The target was subunit D of an archaeal A-type ATP synthase.

Target sequence: MAKIGEGPKPTRMELLALRKRLALAKRGYELLEEKRDALISRFFELIKLRNNLRKDVEESLKQIYEKYKEAKAILGKDIDSVIAAIPPIKNIKISQQYIMGVSVPRIERVEWEPKYTLYASTAAFDEMLTLMKNTTENLTKLIEVEHALLELSDEIMKTRRRVNALKYIMIPKLQQSIKWISLVLEERAREEFYRKKLIKRKKEEAYA

Starting minibinder sequence: DYQKALLILFPIYLQLILGMKLDAEDSNDLADIVFNIFYPNASEEGKEIMKEYKKIFKEIVEKRSQ

Predicted starting complex, target first:
């Protein structure tokens, strides 16, 4: 199909093609609106989850501090050497999950064994490390929710741009082209009719 | 990956500890605990960044206690 530099060809076949394209564009617009609304709904669900996770993390830190104080009362200056010997986190595993066609990262697992050799520590300090493991896992969940919110916001913006392009640019342009072709075809038929009438009148006048 | 997660988690932990408004000794001990959890398996670039964050943390905490 050859491209026209300024517009579509004014033929019946092109009119039918444009009407099909308009129908597809309208269906695409409807599907993108549904996607946008679903993404916005999920965004607000994640906002609620984010707020709850933040609250849980802050409460956990208060509990960690209380256990730290208990351990410090028992260990005194020895707490410095116990802190220096804390076993480190081995790994943090990341995977992918999909929310309404958007790929977002998921932090699967924090691999950490927060346990000392027993003769180097106290029960209070070990309890604090157990609380820190839970806090790190919740903080990791908070970060993945924050990242998901950022990715979801970007996808919402992309979807809005696509909705707007269809609604305000493509669909009106197709409607205008269909209208123009319809008027051109109608005018051609009218001109052909008048030319036939004029030729008939000239023949009739020649016999007059 | 671990290195990217670490560079996000560590500064957030430090910010949370600062928000508790503890005295300098307790603040620095909690920061040391978090530091030692993440530091050994950090990359060389990650280690340098963590050291800088901890230095800034210490400066803030000491300024508060004065």
């Amino acid at each position: 199909m050859a491209k026209i530099g300024e517009g579509p060809k004014p033929t019946r076949m092109e009119l039918l093609a444009l009407r099909k394209r308009l129908a597809l564009a309208k269906r695409g617009y409807e599907l993108l609106e549904e996607k946008r609304d679903a993404l916005i709904s999920r965004f607000f669900e994640l906002i609620k989850l984010r707020n709850n996770l933040r609250k849980d993390v802050e409460e956990s830190l208060k509990q960690i501090y209380e256990k730290y104080k208990e351990a410090k009362a028992i260990l005194g200056k020895d707490i410095d050497s116990v802190i220096a010997a804390i076993p480190p986190i081995k790994n943090i595993k990341i995977s992918q999950q999909y929310i309404m066609g958007v790929s977002v990262p998921r932090i699967e697992r924090v691999e950490w064994e927060p346990k000392y050799t027993l003769y180097a520590s106290t029960a209070a300090f070990d309890e604090m490390l157990t609380l820190m493991k839970n806090t790190t896992e919740n903080l990791t969940k908070l970060i993945e929710v924050e990242h998901a919110l950022l990715e979801l916001s970007d996808e919402i913006m992309k979807t809005r741009r696509r909705v707007n392009a269809l609604k305000y640019i493509m669909i009106p342009k197709l409607q205008q082209s269909i209208k123009w072709i319809s008027l051109v075809l109608e005018e051609r038929a009218r001109e052909e009719f008048y030319r036939k009438k004029l030729i008939k009148r000239k023949k009739e006048e020649a016999y007059a | 990956d671990y290195q990217k997660a670490l560079l996000i988690l560590f500064p957030i932990y430090l910010q949370l500890i600062l928000g508790m408004k503890l005295d300098a000794e307790d603040s620095n001990d909690l920061a040391d605990i978090v530091f030692n959890i993440f530091y050994p398996n950090a990359s060389e670039e990650g280690k340098e960044i963590m050291k800088e964050y901890k230095k800034i943390f210490k400066e803030i905490v000491e300024k508060r206690s004065q």

All structures were computer models of the binder with its target, so every binding outcome was predicted rather than measured.

The first trial made the swaps V34A and N41H in the starting binder, and predicted binding was reduced. In helix 2, V34 had grazed target M132, whereas alanine made no steady contact. Loop residue H41 kept asparagine's hydrogen bond to the target's I89 backbone and added packing on P88. These small changes did not clearly explain the loss, and the starting design remained the parent sequence.

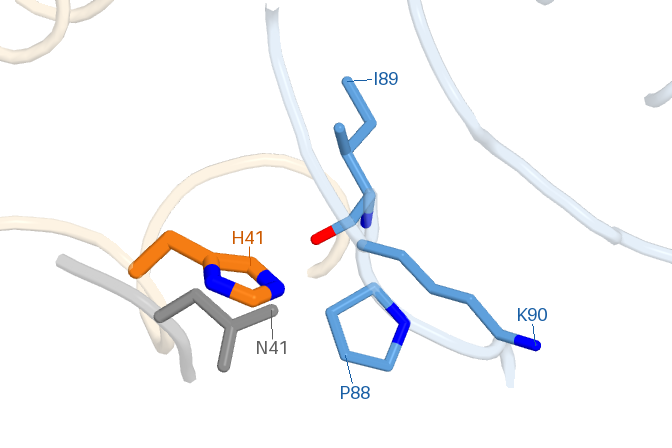
N41H is shown near target P88, I89 and K90, with the old side chain gray, the new one orange and target residues blue. Here and below, any dashes link polar atoms that lie close in one sampled model; the description keeps to bonds found in a majority of the models.

With M20W and P40Y, the binder was predicted to bind far worse. M20 in helix 1 had packed against target L61 and Y65, and loop residue P40 against target P88. The variant could not be placed reliably on the target, so any crowding by the larger aromatic rings remained conjecture.

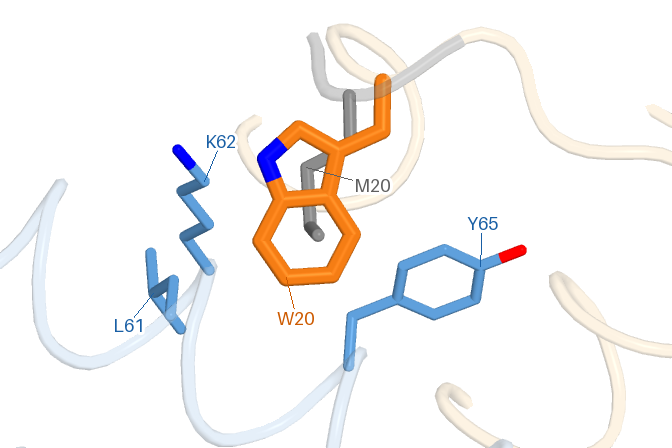
M20W is shown with target L61, K62 and Y65.

L9F and L16F, both in helix 1, left predicted binding essentially unchanged. F9 kept leucine's contacts with target L139, T140 and I143 and also reached I92, I107 and T136. F16 spread from target L61 to neighbors including V57 and L142. The surface apparently had room for both rings, but broader contact brought no net benefit, and neither swap was kept.

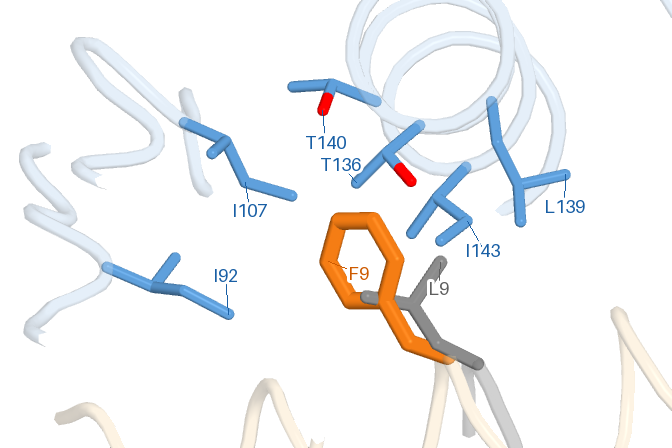
L9F is shown among target I92, I107, T136, L139, T140 and I143.

The next trial, A5V with P11Q, was predicted to bind better. In helix 1, A5 had touched only target I92, while valine also reached I94 and I107, plausibly filling out a hydrophobic patch on these strands. Position 11 made no steady contact in either form, although removing a proline may have favored the helix. The two contributions were not separated, and both swaps entered the parent sequence.

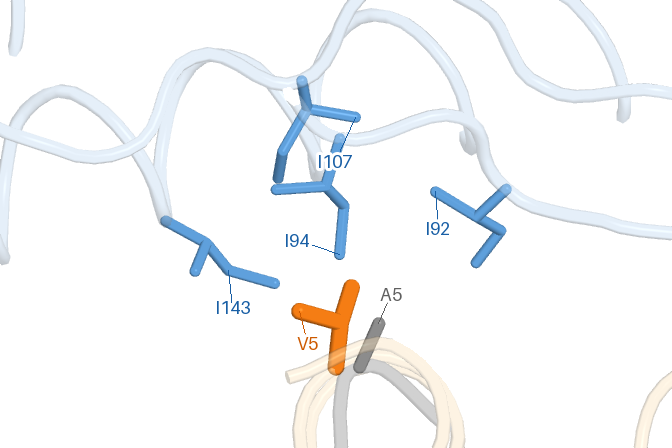
A5V is shown with target I92, I94, I107 and I143.

Predicted affinity stayed about level after L9I and F38Y. Isoleucine retained only target I143 from leucine's contacts, losing L139 and T140. In helix 2, Y38 still packed on target I89 and added packing and a hydrogen bond to T136. Gain and loss may have offset each other, and the parent sequence was retained.

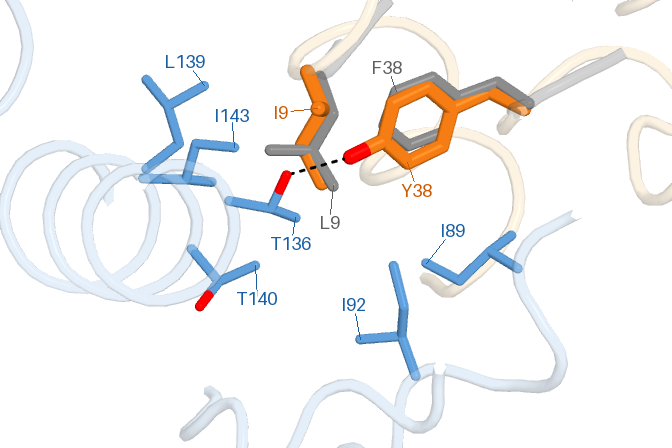
L9I and F38Y are shown with target I89, I92, T136, L139, T140 and I143.

Combining D29L and I33M in helix 2 gave a binder expected to be much weaker. L29 still packed on target Y68 and I83 and avoided aspartate's like-charge approach to D80, but could not hydrogen-bond to Y68. M33 kept target I83, I86 and M128 but lost M132, as did binder Y13. Looser packing around M132 may have contributed, although neither swap was tested alone.

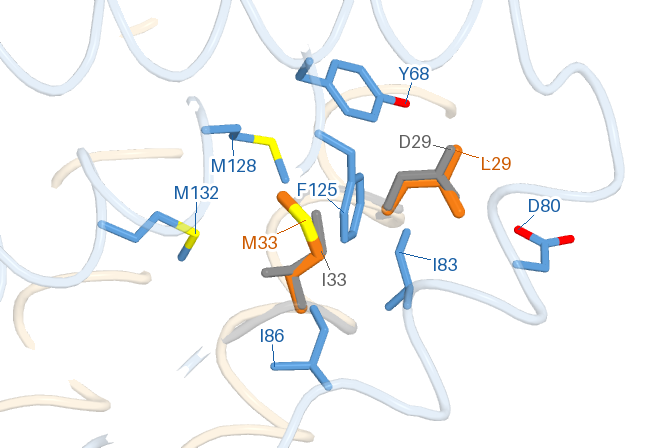
I33M and D29L are shown near target Y68, D80, I83, I86, M128 and M132.

Y13L with L22E sharply lowered predicted affinity. Y13 in helix 1 had packed on target M132, T135 and L139 and hydrogen-bonded to T136 and to the backbones of M132 and T136. Loop residue L22 had rested against target Y65. No dependable binding arrangement emerged, perhaps because leucine lacked tyrosine's hydroxyl, or because glutamate put a charge at a hydrophobic contact.

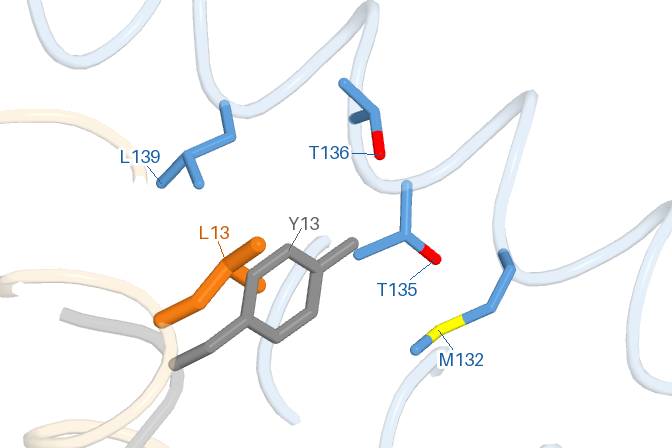
Y13L is shown with target M132, T135, T136 and L139.

The V34E and N41E variant was also predicted to bind far worse. E34 had no steady target contact, and E41 lost the hydrogen bond to the target's I89 backbone, only brushing I89, K90 and I92. The binder shifted, and its Y2, V5 and L9 lost contacts with target N91, I92 and T140, respectively. Either new charge could have disturbed the fit.

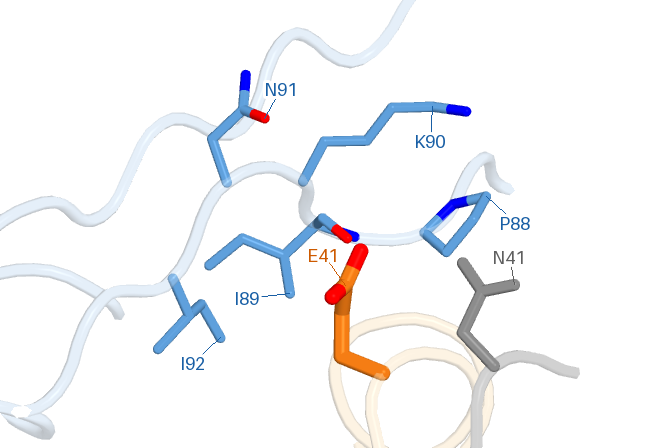
N41E is shown beside target P88, I89, K90, N91 and I92.

Predicted binding was weaker with Y2F and Y13H. At the start of helix 1, F2 kept target N91 and I92 and added K90. H13 retained a hydrogen bond to target T136 and contact with L139, but lost both backbone hydrogen bonds and the packing on M132 and T135. The shorter ring seemed an incomplete substitute for tyrosine, though Y2F may also have mattered.

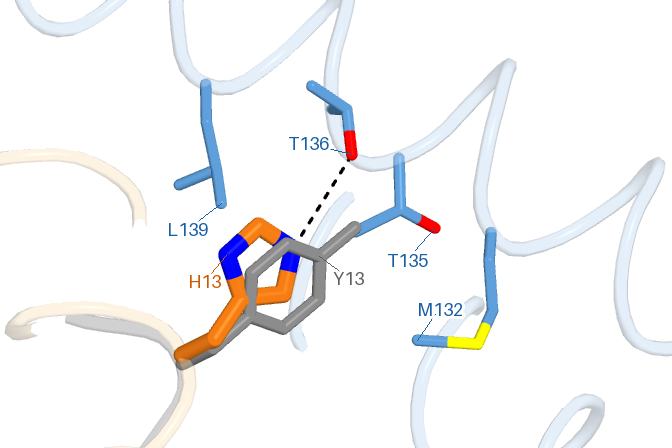
Y13H is shown with target M132, T135, T136 and L139.

Y13M and I37V together produced a large drop in predicted affinity. M13 packed on target M132 and L139 but formed none of tyrosine's hydrogen bonds. In helix 2, the smaller V37 kept its backbone bond to target I89 and its packing on W112, and traded contact with M132 for I89. The result again suggested a role for the tyrosine hydroxyl, without isolating it.

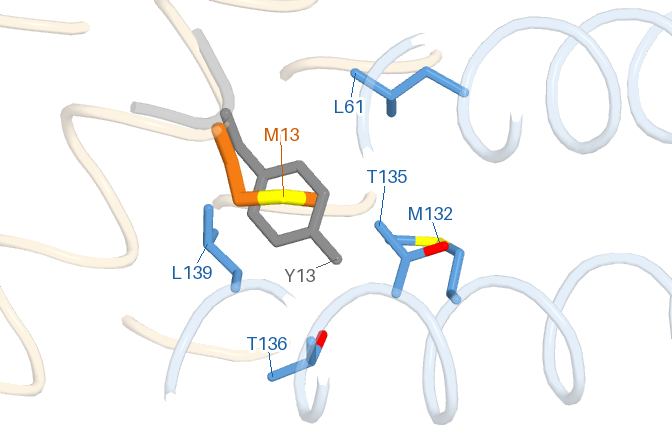
Y13M is shown among target L61, M132, T135, T136 and L139.

A binder carrying M20Q and D29K was expected to be much weaker. Q20 kept target L61 but lost Y65. K29 replaced the like-charge pairing with target D80 by a salt bridge, while giving up the hydrogen bond to Y68 and contact with I83. These changes did not readily account for so large a decline.

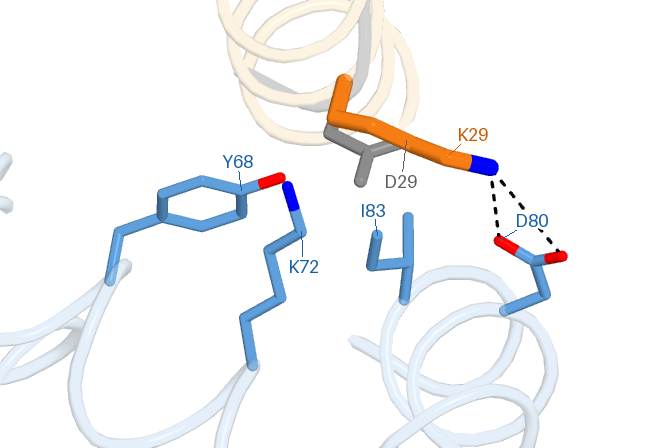
D29K is shown with target Y68, K72, D80 and I83.

After Y2Q and I56E, predicted binding was improved. Q2 still packed on target I92, and its amide hydrogen-bonded to N91, which tyrosine had only packed against. Binder L6 gained contacts with target I89 and I92, and binder I37 with I89. Position 56 in helix 3 had no steady target contact before or after, so any effect there was probably indirect. Both swaps joined the parent sequence.

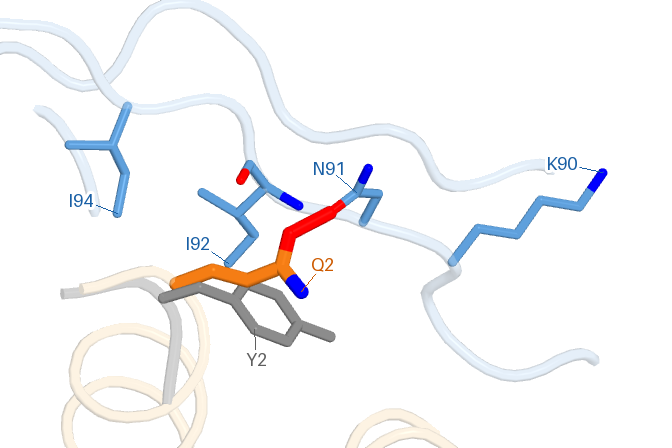
Y2Q is shown beside target K90, N91, I92 and I94.

I8K and I12L in helix 1 made little difference to predicted binding. K8 still packed on target I143, presumably through the hydrocarbon part of its side chain, while L12 kept L139 but lost I143. These positions appeared fairly tolerant, and the parent sequence stood.

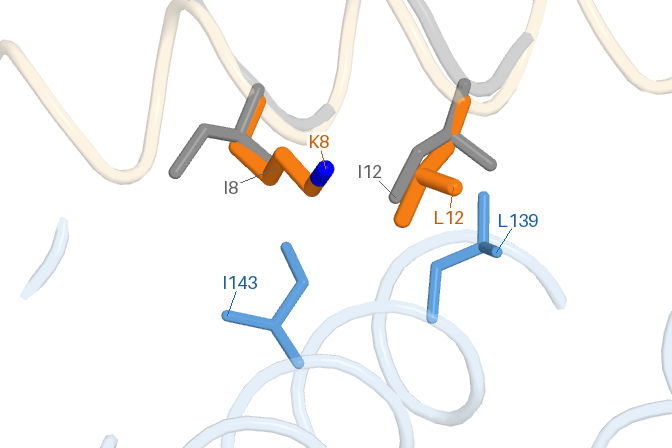
I12L and I8K are shown with target L139 and I143.

The pair L6D and D29E was predicted to bind worse. L6 had packed on target I89 and I92, whereas the charged aspartate scarcely reached I92. E29 kept the hydrogen bond to target Y68 and gained a salt bridge with K72, but lost I83 and remained close to D80. Lost hydrophobic packing at either position was a plausible cause.

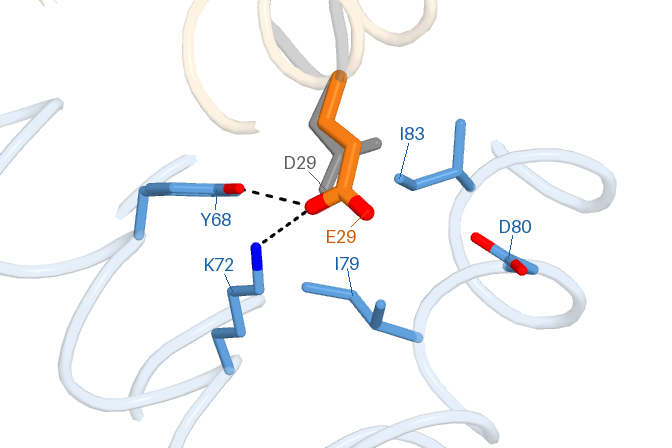
D29E is shown with target Y68, K72, I79, D80 and I83.

When I12L was paired with D29K, predicted affinity hardly moved. L12 this time contacted both target L139 and I143. K29 again gained the salt bridge to target D80 at the expense of the Y68 hydrogen bond and I83 packing. Lysine was therefore tolerated here, which pointed to M20Q or the sequence context in its earlier decline. Neither swap was adopted.

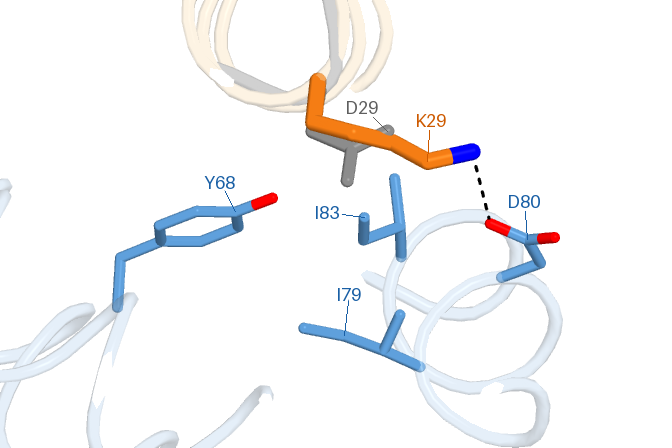
D29K is shown near target Y68, I79, D80 and I83.

M20E with N41T was expected to bind about as well as the parent sequence, which was retained. T41 preserved the hydrogen bond to the target's I89 backbone. E20 kept target L61 and lost Y65, just as Q20 had, so losing that contact could not by itself explain the earlier drop.

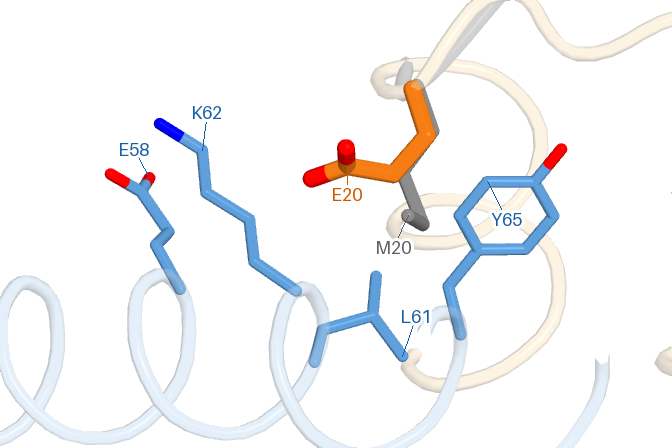
M20E is shown with target E58, L61, K62 and Y65.

The best design carried Y2Q, A5V, P11Q and I56E. It had a confidently modeled interface and was predicted to bind better than the starting binder.

Final sequence: DQQKVLLILFQIYLQLILGMKLDAEDSNDLADIVFNIFYPNASEEGKEIMKEYKKEFKEIVEKRSQ

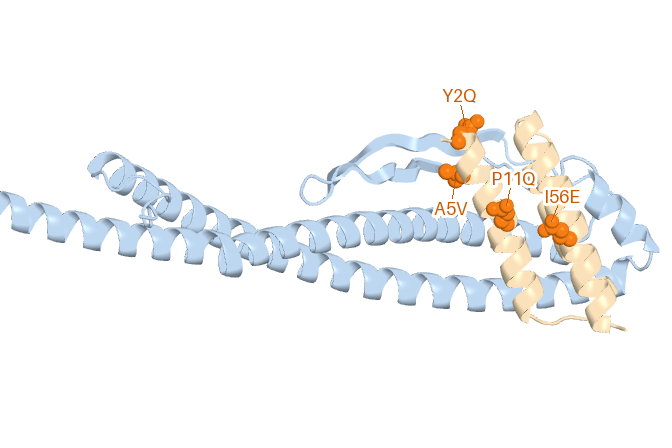
The final complex is shown with the target pale blue, the binder pale orange and the side chains changed from the start as orange spheres.

Overall, the predictions favored a hydrophobic face on binder helix 1, with V5 and L6 against the target's I89, I92, I94 and I107, and L9 and I12 against L139 and I143. They also favored a polar Q2 beside target N91 and a tyrosine at position 13 that both packed and hydrogen-bonded around target M132 and T136. On helix 2, the preferred design kept hydrophobic I33 and I37 against target M132 and acidic E25 and D26, never varied, beside target K72. A backbone bond from I37 and a hydrogen bond from a small polar residue at 41 held target I89.

Because swaps came in pairs, individual preferences remained inferences. The predictions argued against replacing Y13, I33 or V34, placing acidic residues at 6, 22 or 41, and adding bulky aromatics at 20 and 40 together. Larger rings at 9 and 16 or new salt bridges at 29 brought no predicted gain.